# Shaping a minibinder for a MarR family regulator

The surface this binder covers is mostly helical and falls into two patches. In one, a leucine and a tyrosine sit among charged side chains. In the other, a helix runs from an acidic end, through polar residues, to a tyrosine with basic neighbors. Both belong to the target, a MarR family DNA-binding transcriptional regulator from Lachnospiraceae.

Target sequence: MKYQQINKSKCYCITLCRAANAITAYYDEGLQPTGMTTKQFSLLLHLSRLEEASTGELADYVNLERSTVTRNLKILVEQGWVYDKAEPGKRNHRYAVTEAGQQKIEEAHVIWEQLQENLNEMLGEDNMQTLRSALYKIQELQKA

The starting design is an 89-residue minibinder: SELEEKRRAYLEAADEQAREAEEMPEGADERDRELLRELGRELRERKRRLEEAKSKPAIYKAMDEIEMLAGENIKLMRKIERKIREAAQ

Computed backbone of the complex, before any changes:
């Protein structure tokens, strides 16, 4: 009978999570000289693009949990790369990138471009184009 | 305002790039044609999202996606043109 069906089950969810962990580790390692994680660089870059933002606005823009954004913004403030425009004791926090933060964005961007190019070379144009399309379709499962 | 001017420019760019994806090069193979169809569909969807966006984050998100998809369309078109040129030599 069907003895050959014994061991090759593969879950798309597990496979994607492992790939996400691997690519995150790759970027985090490359960015290590900057002192930032990939997530922190992303927050800094997106905040710079918005010029200023609340925690909620930034979380919506980057599609991360508000708690994750709050923790990482605290670190960025402690590093001097982000400042909170709200007066002490107020709860309407709005954040913006400092001049030092802008310098860090530029430093990290050079490294990020090299990491992007390495991935483009490893996978090739055809595979990258197909992968991007597939990943965007998968993200539609998470609806609005 | 500056944001509204950017928004209009991105809407126009999305339209232009979607039309270019739909006007496929004569010599494109079937896999490249499928990728172009998908890019055109995605560009028109992101144009719609930008038209409907009402918050600053939603506007920037849609503009970012249009920019990325337009870049991918340009890269794919250049690749197809190279393949056609090389096949003609």
């Amino acid at each position: 009978m069907k003895y050959q069906q014994i061991n090759k089950s593969k879950c798309y969810c597990i496979t994607l999570c492992r790939a996400a962990n691997a690519i995150t580790a790759y970027y985090d390692e490359g960015l290590q000289p900057t002192g930032m994680t990939t997530k922190q660089f992303s927050l800094l870059l997106h905040l710079s693009r918005l010029e200023e933002a609340s925690t909620g606005e930034l979380a919506d823009y980057v599609n991360l949990e508000r708690s994750t954004v709050t923790r990482n913004l605290k670190i960025l403030v402690e590093q001097g790369w982000v400042y909170d425009k709200a007066e002490p004791g107020k709860r309407n926090h709005r954040y913006a990138v400092t001049e030092a933060g802008q310098q860090k964005i530029e430093e990290a961007h050079v490294i990020w471009e090299q990491l992007q190019e390495n991935l483009n070379e490893m996978l090739g144009e055809d595979n990258m184009q197909t992968l991007r399309s597939a990943l965007y379709k998968i993200q539609e499962l998470q609806k609005a | 305002s500056e944001l509204e001017e950017k928004r209009r420019a991105y809407l126009e760019a999305a339209d232009e790039q979607a039309r270019e994806a739909e006007e496929m090069p004569e010599g494109a193979d079937e896999r490249d044609r499928e990728l172009l169809r998908e890019l055109g569909r995605e560009l028109r969807e992101r144009k719609r999202r930008l038209e409907e966006a009402k918050s600053k984050p939603a506007i920037y998100k849609a503009m970012d996606e249009i920019e990325m998809l337009a870049g991918e369309n340009i890269k794919l078109m250049r690749k197809i043109e190279r393949k056609i040129r090389e096949a003609a030599q």

The early part of the binder's helix 3 lies on the first patch, around target Arg49, Leu50 and Tyr61. The rest of helix 3 joins helix 2 on the second, from target Glu125 to Lys137. All structures and binding outcomes here are computed, not measured. Each variant is made from the best design so far and compared with it.

## 1. R31P+E38R

R31P+E38R comes out behind in the prediction, so the starting design stays. In the original helix 2, Arg31 hydrogen-bonds to target Thr130 and Glu38 forms a salt bridge with target Lys137. The variant cannot be placed reliably on the target. Proline may distort the helix, and arginine may repel the lysine that glutamate attracts.

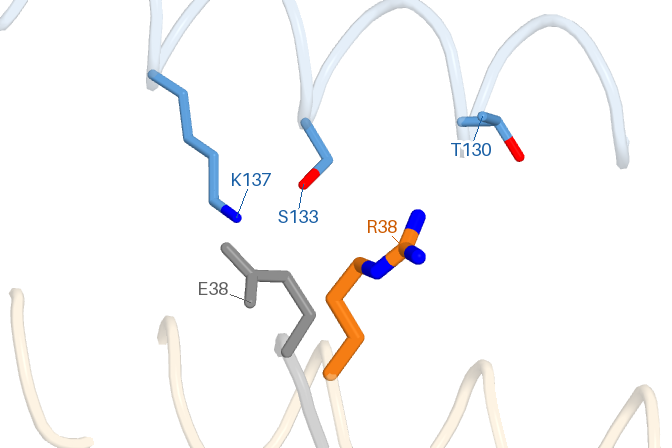
E38R with target Thr130, Ser133 and Lys137, showing the old side chain in gray, the new one in orange and target residues in blue. Each close-up shows one of several predicted models, with close polar atoms joined by dashes; the discussion ignores those that don't recur across predictions.

## 2. R46Y+K79R

With R46Y+K79R, predicted binding is stronger. On helix 2, Arg46 only grazes target Tyr136, whereas the new tyrosine rests against it. On helix 3, Arg79 keeps the lysine's salt bridge to target Asp126 and adds packing with Glu125 and a hydrogen bond to Gln129. Ring packing and arginine's broad, hydrogen-bonding tip could each help. Both mutations are carried forward.

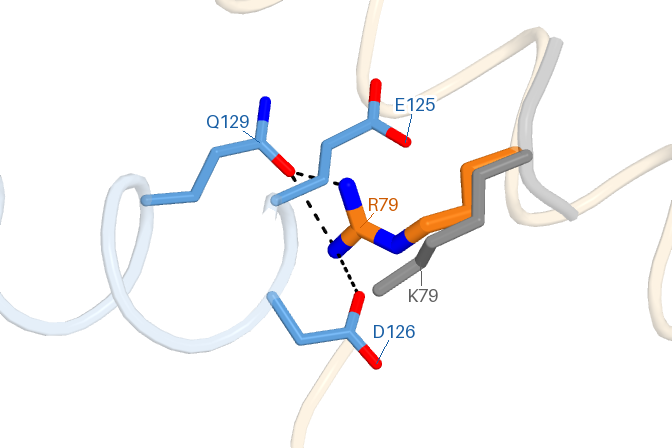
K79R with target Glu125, Asp126 and Gln129.

## 3. P57I+K83R

P57I+K83R is predicted to bind more tightly and becomes the best design so far. Early in helix 3, Ile57 keeps the proline's contacts with target Glu57 and Tyr61 and also reaches Leu50 and Asp60. Nearby, binder Lys61 gains a salt bridge to target Asp60. Binder Arg83 pairs with target Asp126, just as the lysine does. The isoleucine's wider coverage is a plausible explanation, though neither mutation is tested alone.

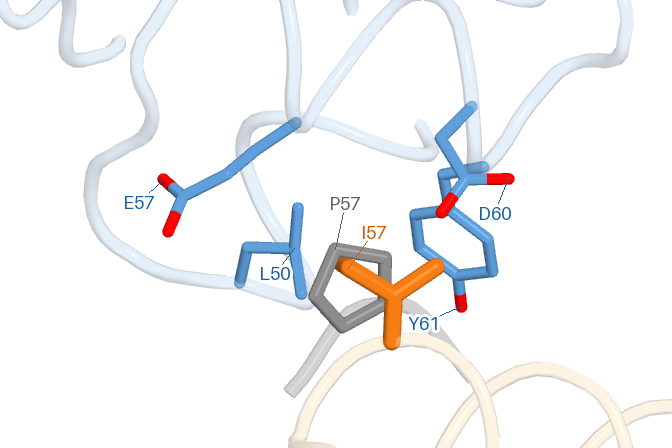
P57I with target Leu50, Glu57, Asp60 and Tyr61.

## 4. K61R+E72Y

The predicted effect of K61R+E72Y, both on helix 3, is negative, and the pair is dropped. Binder Arg61 holds on to target Asp60 and Tyr61 but lacks the lysine's hydrogen bond to Asn63. Binder Tyr72 leans on target Gln129, where glutamate makes hydrogen bonds. The added bulk may not repay the lost polar contacts.

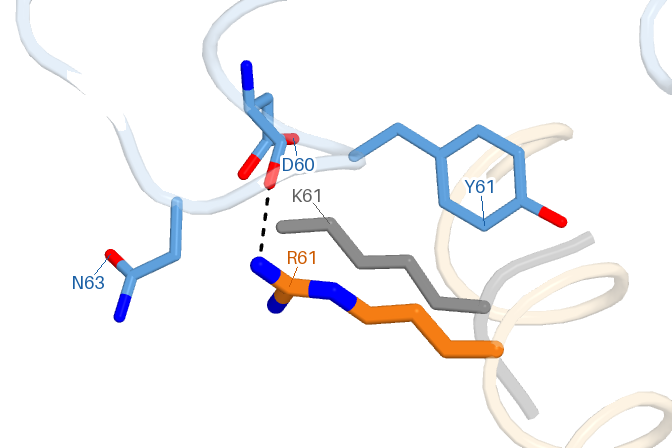
K61R with target Asp60, Tyr61 and Asn63.

## 5. I57R+L76E

I57R+L76E is expected to be a much weaker binder. No dependable arrangement of the complex emerges, so the old contacts are the only guide. Arginine puts a charge where binder Ile57 nestles against target Leu50 and Tyr61. Further along helix 3, glutamate replaces a leucine that skims target Asp126, possibly bringing like charges together.

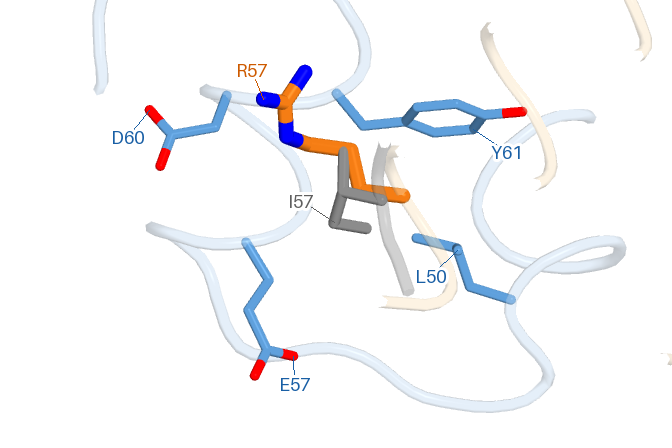
I57R with target Leu50, Glu57, Asp60 and Tyr61.

## 6. R31E+L69Q

R31E+L69Q falls far behind in the prediction. Binder Arg31 lies against target Asp126 and hydrogen-bonds to Asn127, while Leu69, on helix 3, lightly brushes target Arg132 and Tyr136. Neither replacement keeps a consistent contact. An acid probably fits poorly near target Asp126, and glutamine makes a hydrophobic position polar.

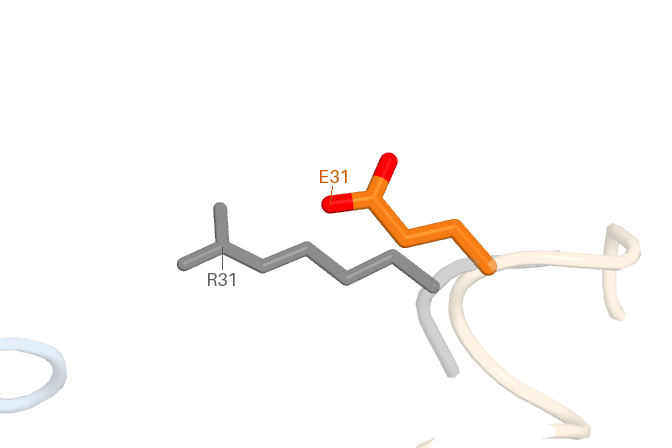
R31E, with the old binder laid onto the new pose and no target residue close enough to draw.

## 7. L69E

L69E alone makes predicted binding much weaker. The glutamate stays just within reach of target Arg132 but forms no salt bridge, and the leucine's faint contact with target Tyr136 disappears. Helix 2 also loses contacts with target Asn127 and Thr130. Binder position 69 seems to need a nonpolar side chain, even with a positive charge nearby.

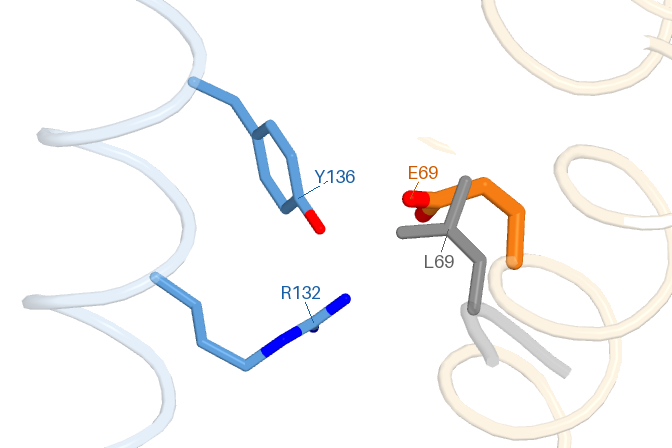
L69E with target Arg132 and Tyr136.

## 8. L35V+L76I

L35V+L76I is predicted to bind more weakly. Leu35, on helix 2, sits against target Gln129 and Thr130, but the shorter valine hardly reaches Gln129. Binder position 76 stays marginal, and binder Arg31 gains a salt bridge to target Asp126 as binder Arg83 loses its own. Lost reach may matter, as may the lower helix preference of these beta-branched residues.

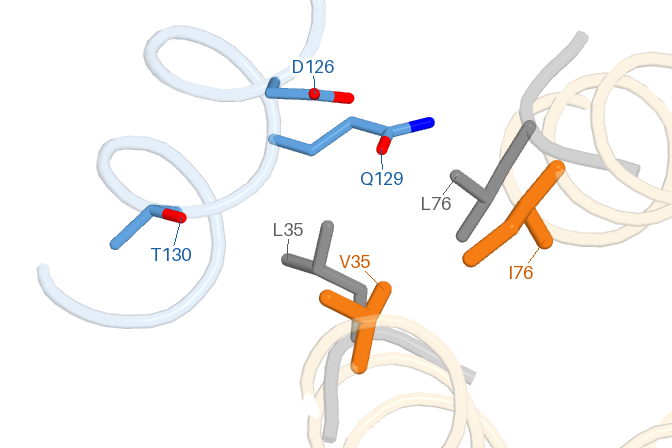
L35V+L76I with target Asp126, Gln129 and Thr130.

## 9. K56M+R79E

For K56M+R79E, the predicted effect is strongly negative. Position 56, early in helix 3, makes only glancing contact before and after. Binder Arg79, however, forms salt bridges with target Glu125 and Asp126 and a hydrogen bond with Gln129, all of which glutamate loses. Reversing the charge opposite these acids is the likelier cause.

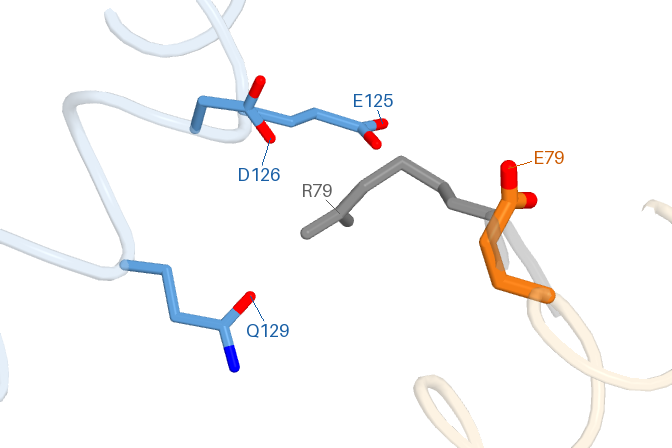
R79E with target Glu125, Asp126 and Gln129.

## 10. L35R+D64E

L35R+D64E comes out far behind in the prediction, with no trustworthy placement on the target. Asp64, on helix 3, normally packs with target Arg49 and Tyr61, forming a salt bridge to the first and a hydrogen bond to the second. Glutamate keeps the charge but may be too long for that geometry. Putting a charge in place of binder Leu35 could also be responsible.

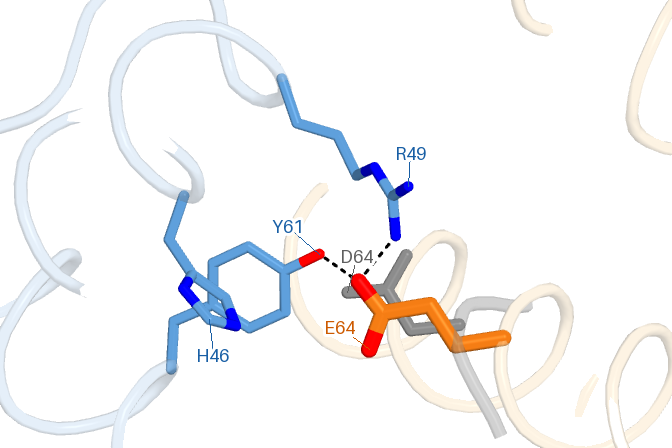
D64E with target His46, Arg49 and Tyr61.

## 11. K61R+R79K

Predicted binding is much weaker with K61R+R79K. Binder Arg61 again misses the hydrogen bond to target Asn63, and binder Lys79 keeps the salt bridge to target Asp126 but not the one to Glu125. Contacts also shift along helix 2. The charges are unchanged, which suggests that side-chain shape matters too.

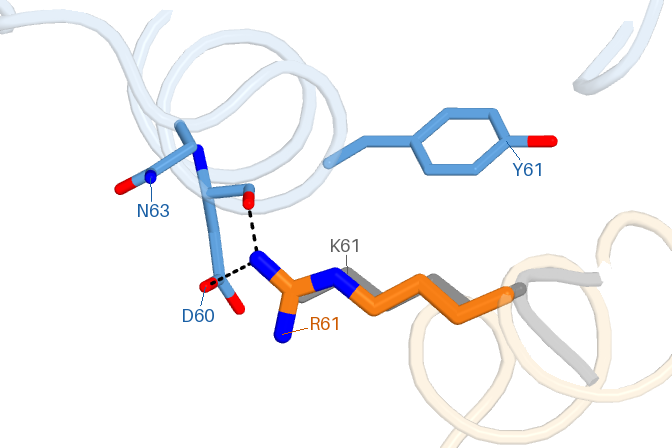
K61R beside target Asp60, Tyr61 and Asn63.

## 12. L39E+K61R

L39E+K61R comes out about level in the prediction and is not adopted. On helix 2, Leu39 only skirts target Gln129 and Arg132, whereas glutamate forms a salt bridge with that arginine. Binder Arg61 once more lacks the bond to target Asn63. A gain and a loss may cancel, or both may be small.

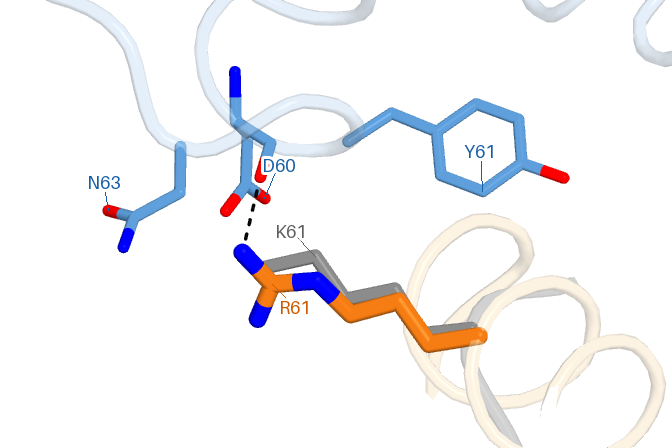
K61R shown with target Asp60, Tyr61 and Asn63.

## 13. D64P+R83K

D64P+R83K is predicted to bind far more weakly, and the complex is too uncertain to read contacts from. Proline cannot reproduce the polar bonds of binder Asp64 with target Arg49 and Tyr61, and it may kink helix 3. That looks more damaging than restoring binder Lys83, which pairs with target Asp126 in an earlier design.

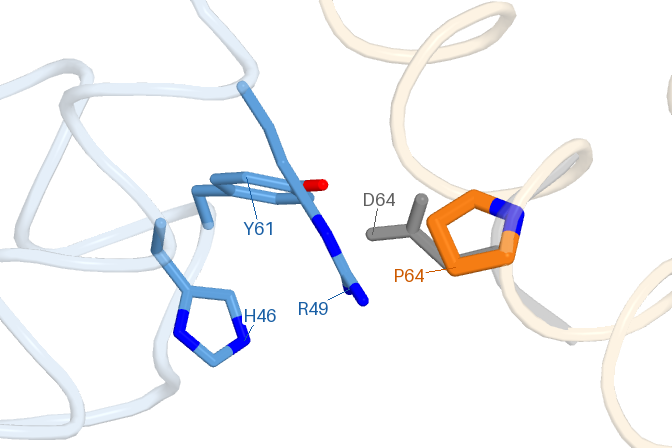
D64P with target His46, Arg49 and Tyr61.

## 14. R79N+R83G

R79N+R83G has a large negative effect on predicted binding. Binder Asn79 manages only a hydrogen bond to target Glu125, and binder Gly83 makes no lasting contact, so the arginines' salt bridges are gone. The target's acidic spot appears to favor long, positive side chains, and glycine may also loosen the helix.

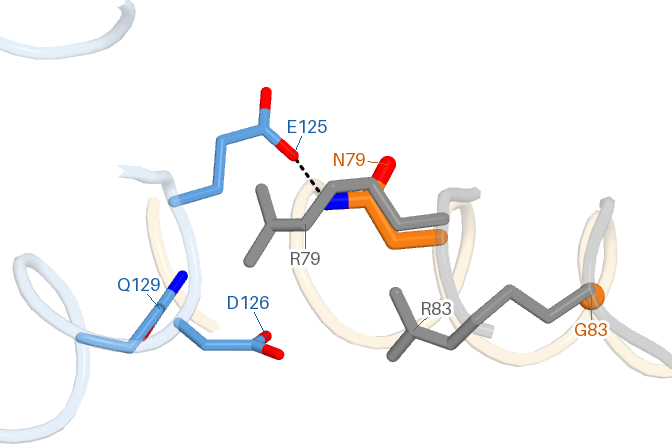
R79N+R83G with target Glu125, Asp126 and Gln129.

## 15. Y60W

The Y60W variant is expected to be a much weaker binder. At this helix 3 position, tyrosine and tryptophan both lie against target Arg49, Leu50 and Tyr61, so the local contacts do not explain the result. On the other patch, binder Leu35 and Tyr46 lose their packing, which hints that the larger ring shifts the whole binder.

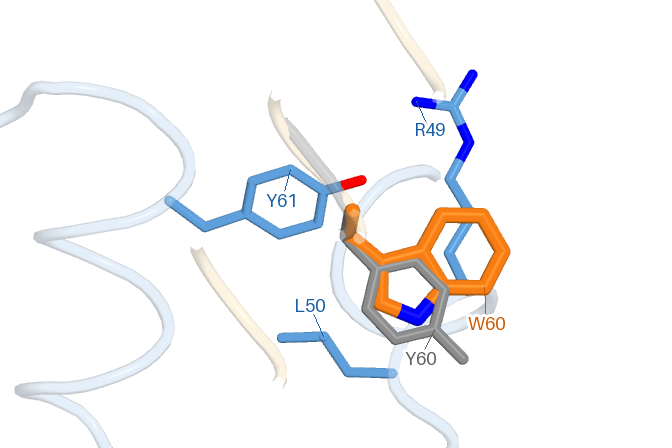
Y60W with target Arg49, Leu50 and Tyr61.

## 16. L69F

L69F comes out far ahead in the prediction and becomes the best design so far. Where binder Leu69 scarcely reaches target Arg132 and Tyr136, phenylalanine settles against both. Its larger, flat ring probably fills spare room and suits the planar groups of arginine and tyrosine. This also fits the weaker predicted binding of the variants with glutamine or glutamate here.

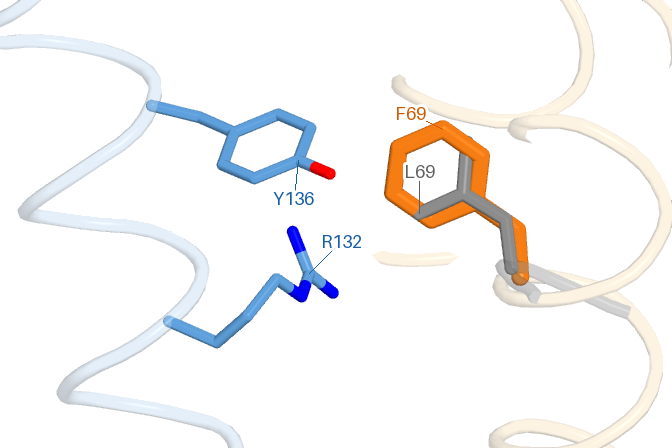
L69F with target Arg132 and Tyr136.

## 17. E42D

With E42D, predicted binding is much weaker. Glu42, on helix 2, makes a salt bridge to target Arg132 and a hydrogen bond to Ser133. Aspartate, one carbon shorter, loses both. Binder Phe69 also stops packing against target Arg132, so the glutamate may help hold that arginine in place for the ring.

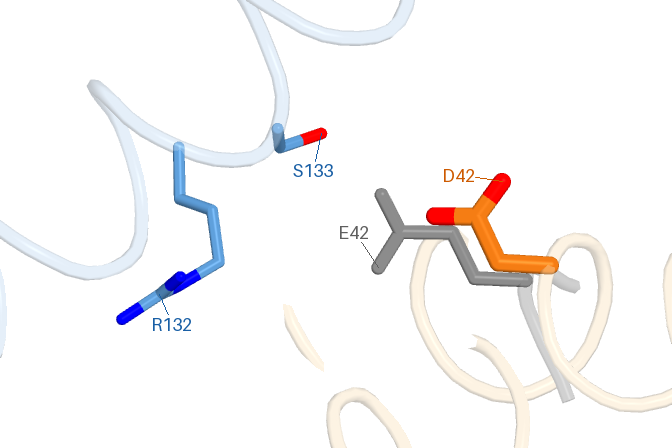
E42D with target Arg132 and Ser133.

## 18. L35F+E42K

L35F+E42K lands far behind in the prediction and is not kept. Binder Phe35 spreads over target Gln129, Thr130 and Ser133, but lacks the leucine's packing with Asp126 and backbone hydrogen bond to Gln129. Binder Lys42 pairs with target Glu140, giving up the glutamate's bonds to Arg132 and Ser133. That loss echoes E42D, though the phenylalanine may contribute.

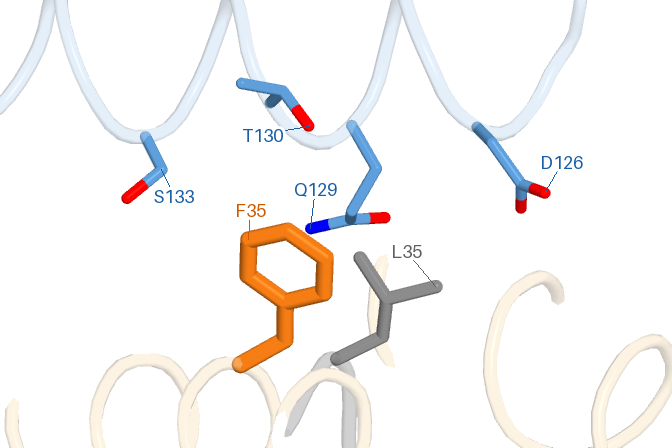
L35F with target Asp126, Gln129, Thr130 and Ser133.

## The final design

The best design overall is variant 16, which carries R46Y+P57I+L69F+K79R+K83R. Its interface is modelled with confidence, and it is predicted to bind far more tightly than the starting design.

Final sequence: SELEEKRRAYLEAADEQAREAEEMPEGADERDRELLRELGRELREYKRRLEEAKSKIAIYKAMDEIEMFAGENIKLMRRIERRIREAAQ

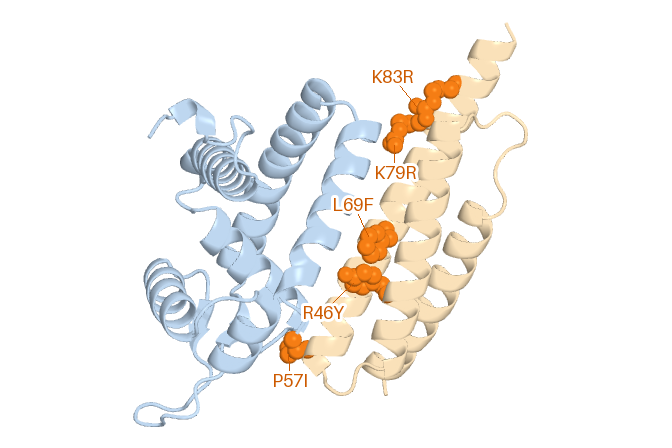
The whole final complex, with the target in pale blue, the binder in pale orange and side chains that differ from the start as orange spheres.

## What this target wants from a binder

Around target Arg132 and Tyr136, the predictions favor aromatic packing supported by an acid with enough reach. Binder Phe69 and Glu42 have the clearest evidence, since each is tested by a single mutation. Binder Tyr46 and Met68 add to the packing, and Leu35 covers target Gln129 nearby.

Opposite target Glu125 and Asp126, they favor long, positive side chains, with arginine at binder positions 31, 79 and 83. Around target Arg49, Leu50 and Tyr61, they favor a binder with hydrophobic Ile57, tyrosine over tryptophan at 60, and Lys61 and Asp64 for polar bonds. Apart from binder Tyr60, these preferences rest on paired mutations and are less certain.

The predictions argue against acids facing the target's acidic spot, polar residues at binder position 69, a shorter or positive side chain at 42, and new prolines in the contacting helices. Even conservative swaps deserve caution: E42D keeps the charge and Y60W keeps an aromatic ring, yet each is predicted to weaken binding sharply.